# Tuning a minibinder against a bacterial histidine triad protein

The binder covered a patch of a bacterial histidine triad (HIT) protein made largely of loops, with contributions from helix and strand. This surface offered hydrophobic side chains, a few charged and polar ones, and backbone groups available for hydrogen bonding.

Target sequence: MRKEDCLFCKIVAGEIPSAKVYEDDRVLAFEDVNPQMPVHTLIVPKNHYDNIGDGIPDDEMGYLFNTVKKIAELKGIAESGYRVIVNTNDDAQQSVHHIHVHVLGGAPMNSGDPSAK

Starting 66-residue minibinder: SKKEREKEYKKAEKATRAQAKKQGYSDKEIDKALKKFAKFLKKHPGIPPSMIRQFMLMYVMALLQQ

All structures here were modeled, so every effect on binding is a prediction rather than a measurement.

The binder's third helix lay across target Leu7, Ile11, Ile16, Pro17 and Val33. Its first helix reached target Val33 and Asn34, while its second helix and the following loop met target Lys10. Each mutant was built on and compared with the current lead, initially this starting design.

## 1. p.Gln19Val/p.Phe40Val

This pair was predicted to impair binding. Binder Val19 rested against target Asn34 but could not keep glutamine's hydrogen bond to it. Binder Phe40 had covered target Lys10, Glu15 and Ile16, whereas the shorter valine found no stable contact. Binder Gln54 also lost its hydrogen bond to the target's Ser95 backbone, leaving several possible causes.

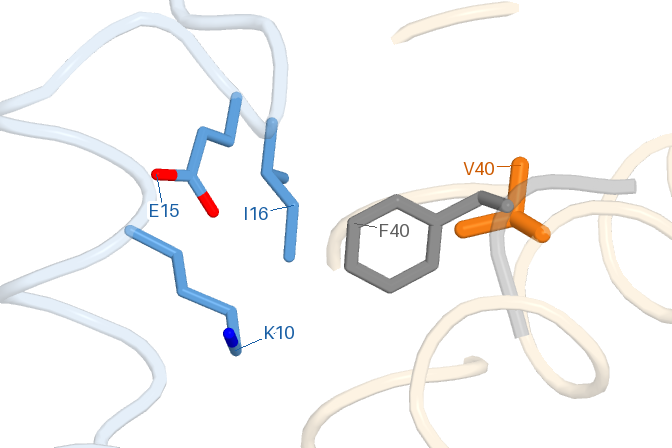
Binder p.Phe40Val, with the old side chain in gray, the new one in orange, and target Lys10, Glu15 and Ile16 in blue. Dashes in these pictures mark polar contacts in a single prediction; the text goes by what most predictions agree on, which may be fewer bonds.

## 2. p.Tyr59Val

Predicted affinity decreased. In the binder's third helix, Tyr59 had spanned target Ile16 and Pro17, but valine reached only Ile16. Aromatic rings stack well against proline, so losing that contact probably contributed.

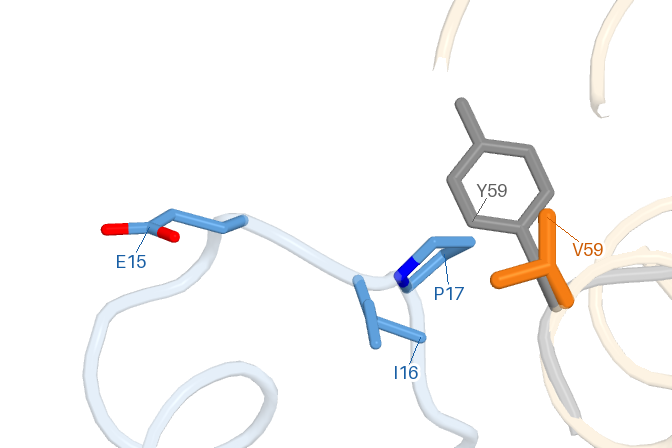
Binder p.Tyr59Val beside target Glu15, Ile16 and Pro17.

## 3. p.Gln19Trp/p.Phe55Tyr

This mutant was predicted to bind far more weakly. Binder Gln19 had hydrogen-bonded to target Asn34, and binder Phe55 had nestled among target Cys6, Leu7, Lys10 and Ile16. Both replacements added bulk, but the mutant could not be placed reliably, so its contacts offered no explanation.

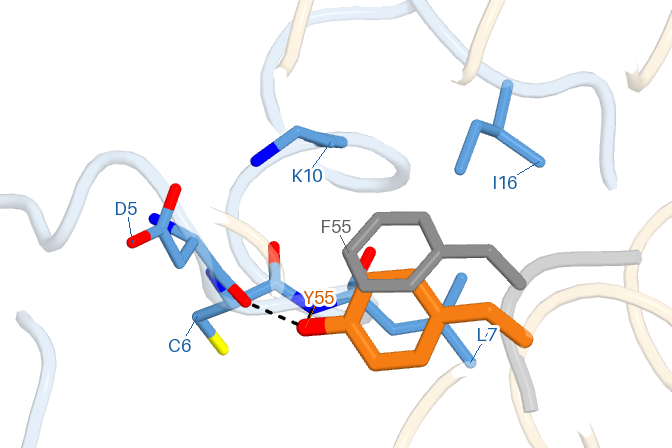
Binder p.Phe55Tyr with target Cys6, Leu7, Lys10 and Ile16.

## 4. p.Ile47Ser/p.Leu57Arg

These mutations were expected to reduce affinity. Binder loop residue Ile47 had leaned on target Lys10, a contact that the small, polar serine did not maintain. Binder Arg57, like the leucine before it, only grazed the target. Either the lost packing or the added charge could have been responsible.

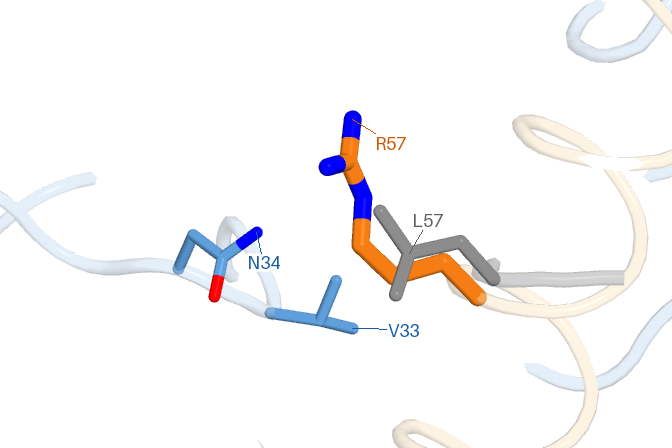
Binder p.Leu57Arg near target Val33 and Asn34.

## 5. p.Ala62Leu

This single mutation was predicted to be very harmful. The methyl group of binder Ala62, in the third helix, had sat against target Pro17. No dependable arrangement emerged for the leucine mutant, so crowding at this spot was plausible but only an inference.

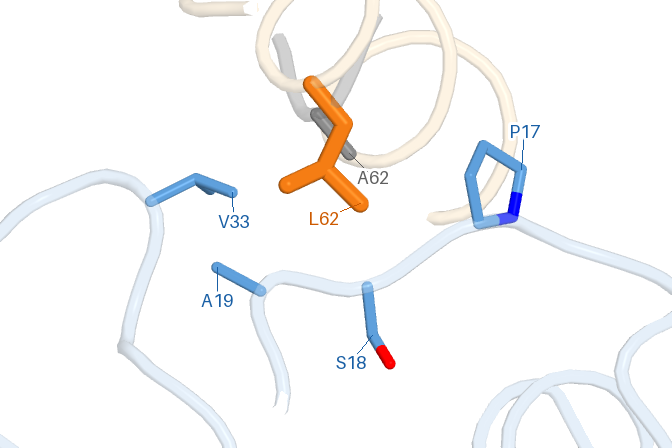
Binder p.Ala62Leu with target Pro17, Ser18, Ala19 and Val33.

## 6. p.Gln65Lys

Lysine was predicted to impair binding. Near the binder's C terminus, it preserved glutamine's packing against target Val33 but lost the hydrogen bond to that residue's backbone. Trading a bonded amide for a charge with no evident partner may have been the cost.

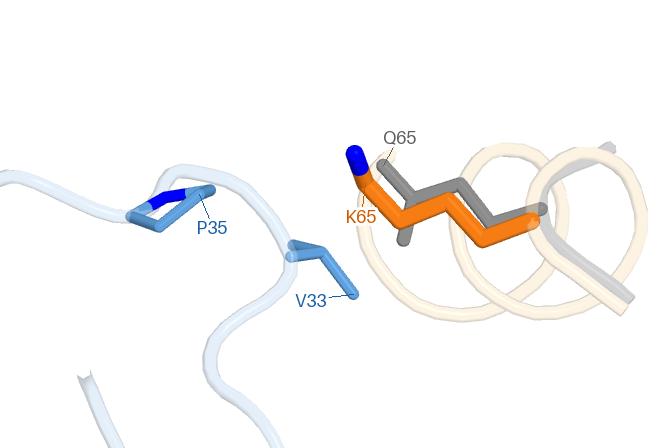
Binder p.Gln65Lys beside target Val33 and Pro35.

## 7. p.Ala62Val/p.Gln65Tyr

Predicted affinity decreased sharply. Binder Ala62 and Gln65 had contacted target Pro17 and Val33, respectively, but the mutant's placement was too uncertain to interpret. Valine's branched shape suits helices poorly and tyrosine needs room, though neither could be blamed alone.

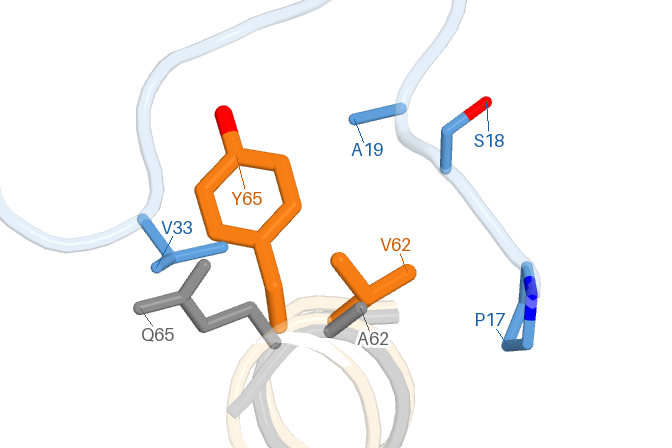
Binder p.Ala62Val/p.Gln65Tyr with target Pro17, Ser18, Ala19 and Val33.

## 8. p.Met58Phe/p.Ala62Leu

The combination was predicted to be harmful. Binder Phe58 kept methionine's contacts with target Leu7, Ile11 and Val33 and added Ile16 and Phe30. Binder Leu62 extended beyond target Pro17 to Ser18 and Ala19. The setback was smaller than with p.Ala62Leu alone, suggesting partial compensation by phenylalanine, but broader contact still did not surpass the current lead.

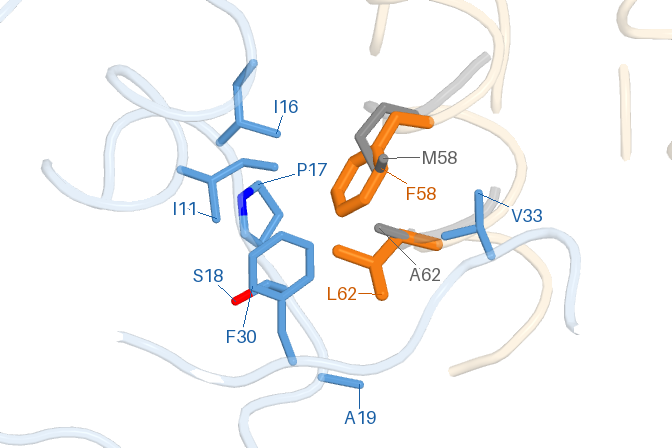
Binder p.Met58Phe/p.Ala62Leu among target Ile11, Ile16, Pro17, Ser18, Ala19, Phe30 and Val33.

## 9. p.Leu57Met/p.Tyr59Leu

This pair was predicted to be harmless but offered no clear gain, so the current lead stayed. Binder residue 57 remained at the fringe, near target Asn34. Binder Leu59 gave up target Ile16 but retained Pro17, the reverse of valine in mutant 2, hinting that Pro17 was the more valuable partner.

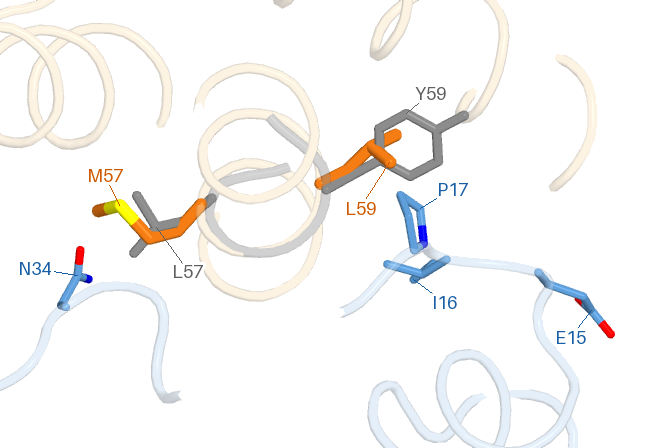
Binder p.Leu57Met/p.Tyr59Leu with target Ile16, Pro17 and Asn34.

## 10. p.Leu57Phe/p.Ala62Leu

These mutations were expected to reduce affinity greatly. Binder Phe57 now pressed against target Val33 and Asn34, and binder Leu62 against target Pro17, Ser18 and Val33. Meanwhile, binder Gln19 and Gln23 lost their respective hydrogen bonds to target Asn34 and the Val33 backbone. The added bulk may have displaced the first helix, although p.Ala62Leu had also fared very poorly alone.

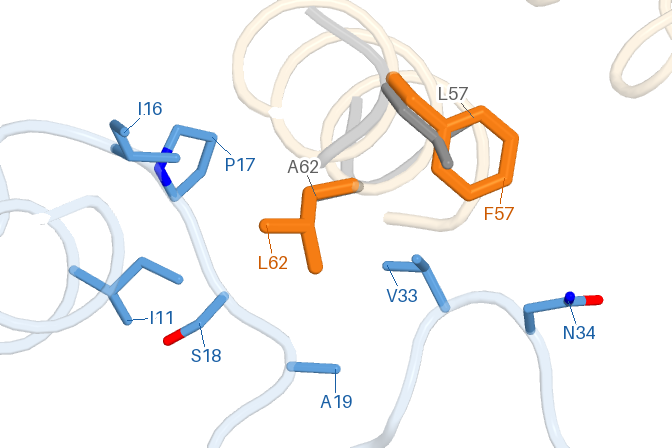
Binder p.Leu57Phe/p.Ala62Leu beside target Pro17, Ser18, Val33 and Asn34.

## 11. p.Gln19His/p.Gly46Leu

The mutant was predicted to bind more weakly. Binder His19 touched target Asn34 without glutamine's hydrogen bond, and binder Leu46 only brushed target Glu4 and Asp5. Target Val33 lost its hydrogen bond with binder Gln23 and its packing with binder Gln65. Replacing a flexible loop glycine might also have strained the binder.

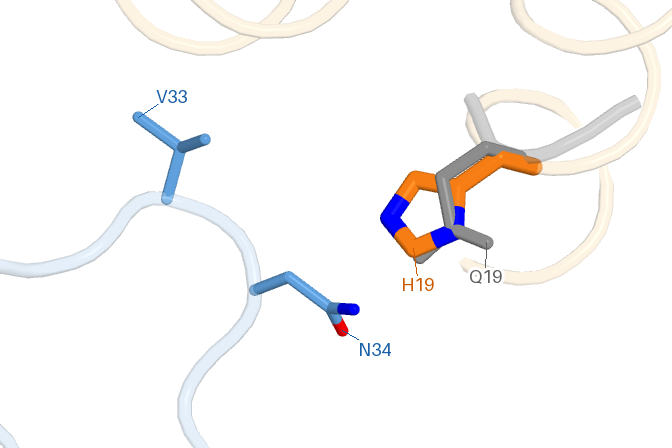
Binder p.Gln19His near target Val33 and Asn34.

## 12. p.Tyr59Trp/p.Ala62Thr

Together, these were predicted to impair binding. Binder Trp59 covered target Ile16 and Pro17 as tyrosine had. Binder Thr62 kept alanine's contact with target Pro17, hydrogen-bonded to its backbone and reached Ser18. These gains did not explain the outcome, though position 62 had again been enlarged.

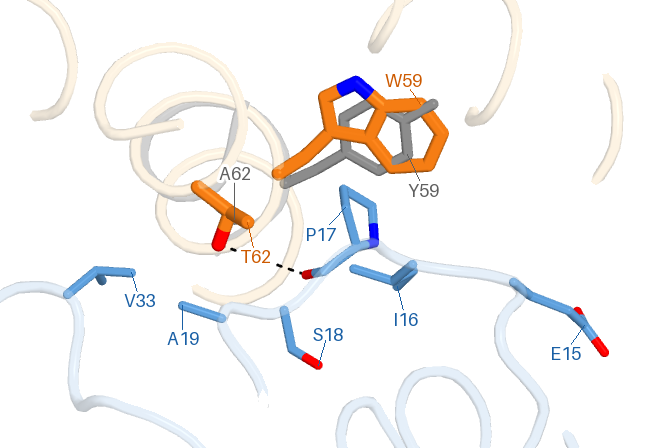
Binder p.Tyr59Trp/p.Ala62Thr with target Ile16, Pro17 and Ser18.

## 13. p.Phe55Tyr/p.Gln65Lys

Predicted affinity decreased with this pair. Binder Tyr55 formed hydrogen bonds to the backbone of target Asp5 and Leu7 but gave up packing against Cys6. Binder Lys65 again lacked the hydrogen bond to target Val33. Because lysine alone had been unfavorable, tyrosine's own effect remained unclear.

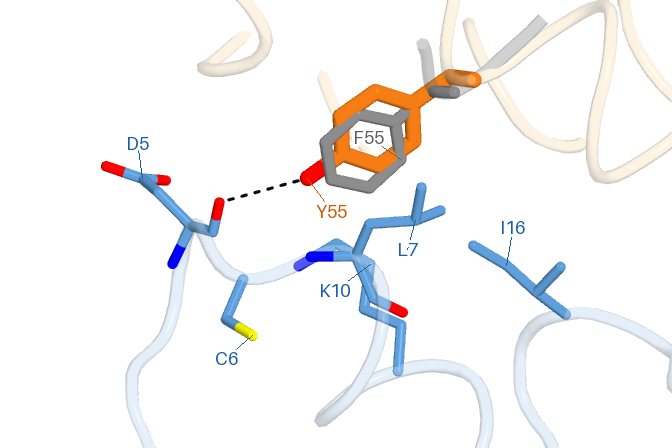
Binder p.Phe55Tyr among target Asp5, Cys6, Leu7, Lys10 and Ile16.

## 14. p.Gln19Met/p.His44Asn

This pair was predicted to improve binding, and the mutant became the current lead. Binder Met19 replaced the hydrogen bond to target Asn34 with packing, while binder Asn44, in the loop, preserved histidine's hydrogen bond to target Lys10. Valine and histidine at position 19 had also packed there, so that contact alone was no explanation. Methionine's flexibility or asparagine's compact amide may have helped, but neither was tested separately.

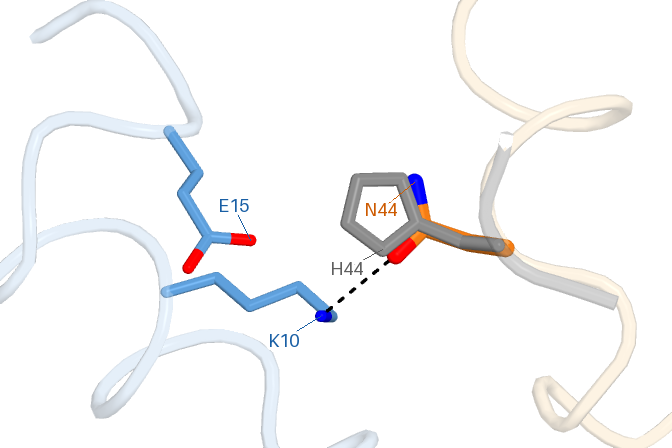
Binder p.His44Asn beside target Lys10 and Glu15.

## 15. p.Ile47Val/p.Met61Phe

These mutations were predicted to be harmful and were not kept. In the current lead, binder Ile47 rested on target Asp5, which the shorter valine scarcely reached. Binder Phe61 retained methionine's contact with target Val33, but binder Met19 left target Asn34, and binder Gln23 and Gln54 lost their hydrogen bonds to the target backbone. The rigid ring may have disturbed its neighbors.

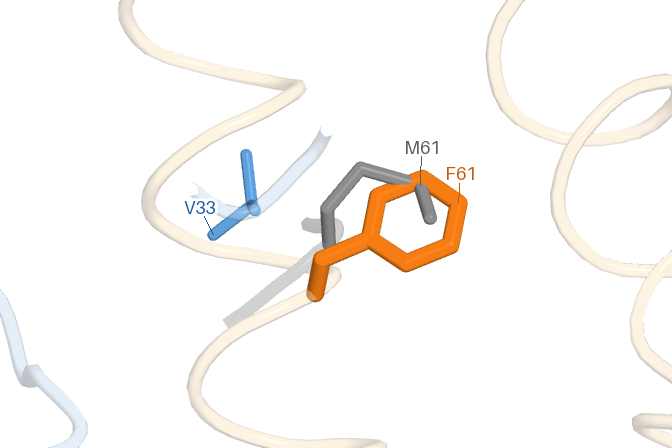
Binder p.Met61Phe next to target Val33.

## 16. p.Ala62Gly

Glycine was expected to enhance affinity, and it joined Met19 and Asn44 in the current lead. Where alanine had packed against target Pro17, glycine only skimmed Pro17, Ser18 and Val33. Binder Phe55 and Met58 also lost contact with target Cys6 and Ile11, respectively, so contacts did not account for the gain. Since every mutant with a larger residue 62 had fared worse, relief of crowding was a reasonable inference.

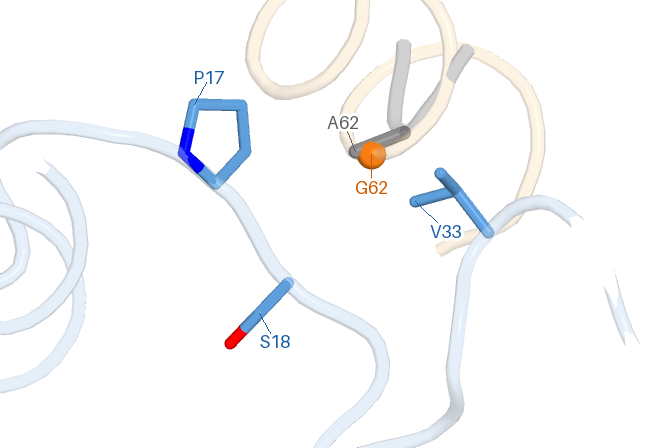
Binder p.Ala62Gly with target Pro17, Ser18 and Val33.

## 17. p.Met58Gln/p.Gln65Met

Predicted affinity increased, and both mutations were kept. Binder Gln58 stayed against target Leu7, exchanged Val33 for Ile11, and hydrogen-bonded to the Pro17 backbone. Binder Met65 packed against target Val33 without the former hydrogen bond, as lysine had, but carried no charge. Binder Gln66 also gained a hydrogen bond to the target's Ser18 backbone. The swap plausibly matched an amide to exposed backbone and a nonpolar chain to valine, although the individual contributions were not separated.

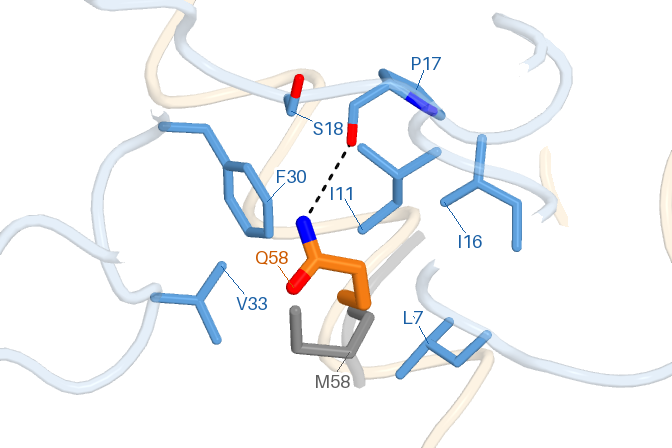
Binder p.Met58Gln among target Leu7, Ile11, Pro17 and Val33.

## What this target wants from a binder

The best design was mutant 17, carrying p.Gln19Met/p.His44Asn/p.Met58Gln/p.Ala62Gly/p.Gln65Met. It was predicted to bind far more tightly than the starting design, and its interface was modeled with confidence.

Final sequence: SKKEREKEYKKAEKATRAMAKKQGYSDKEIDKALKKFAKFLKKNPGIPPSMIRQFMLQYVMGLLMQ

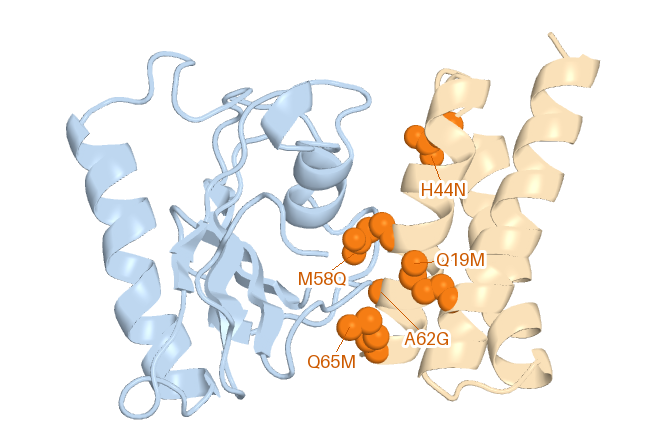
The final complex, with the target in pale blue, the binder in pale orange, and side chains that differ from the start as orange spheres.

The predictions favored a largely hydrophobic binder face centered on the third helix. Phe55 covered target Leu7, Lys10 and Ile16, supported by Phe40 from the second helix. Binder position 59 appeared to need enough reach to meet target Pro17, as tyrosine and leucine had, while flexible methionines at 61 and 65 suited target Val33. Binder position 62 did best with glycine.

Around this face, the favored design used neutral amides as hydrogen-bonding partners. Binder Gln23, Gln54, Gln58 and Gln66 engaged the target backbone at Val33, Ser95, Pro17 and Ser18, respectively. Binder Asn44 bonded to target Lys10, and Met19, introduced with it, lay against target Asn34.

The predictions argued most directly against enlarging binder position 62, shortening 59 to valine, or placing lysine at 65. On evidence from paired mutations only, they also disfavored shrinking 40 or 47 and putting aromatic rings at 19 or 61. Extra contacts were an unreliable guide, and fitting the available space seemed to matter more.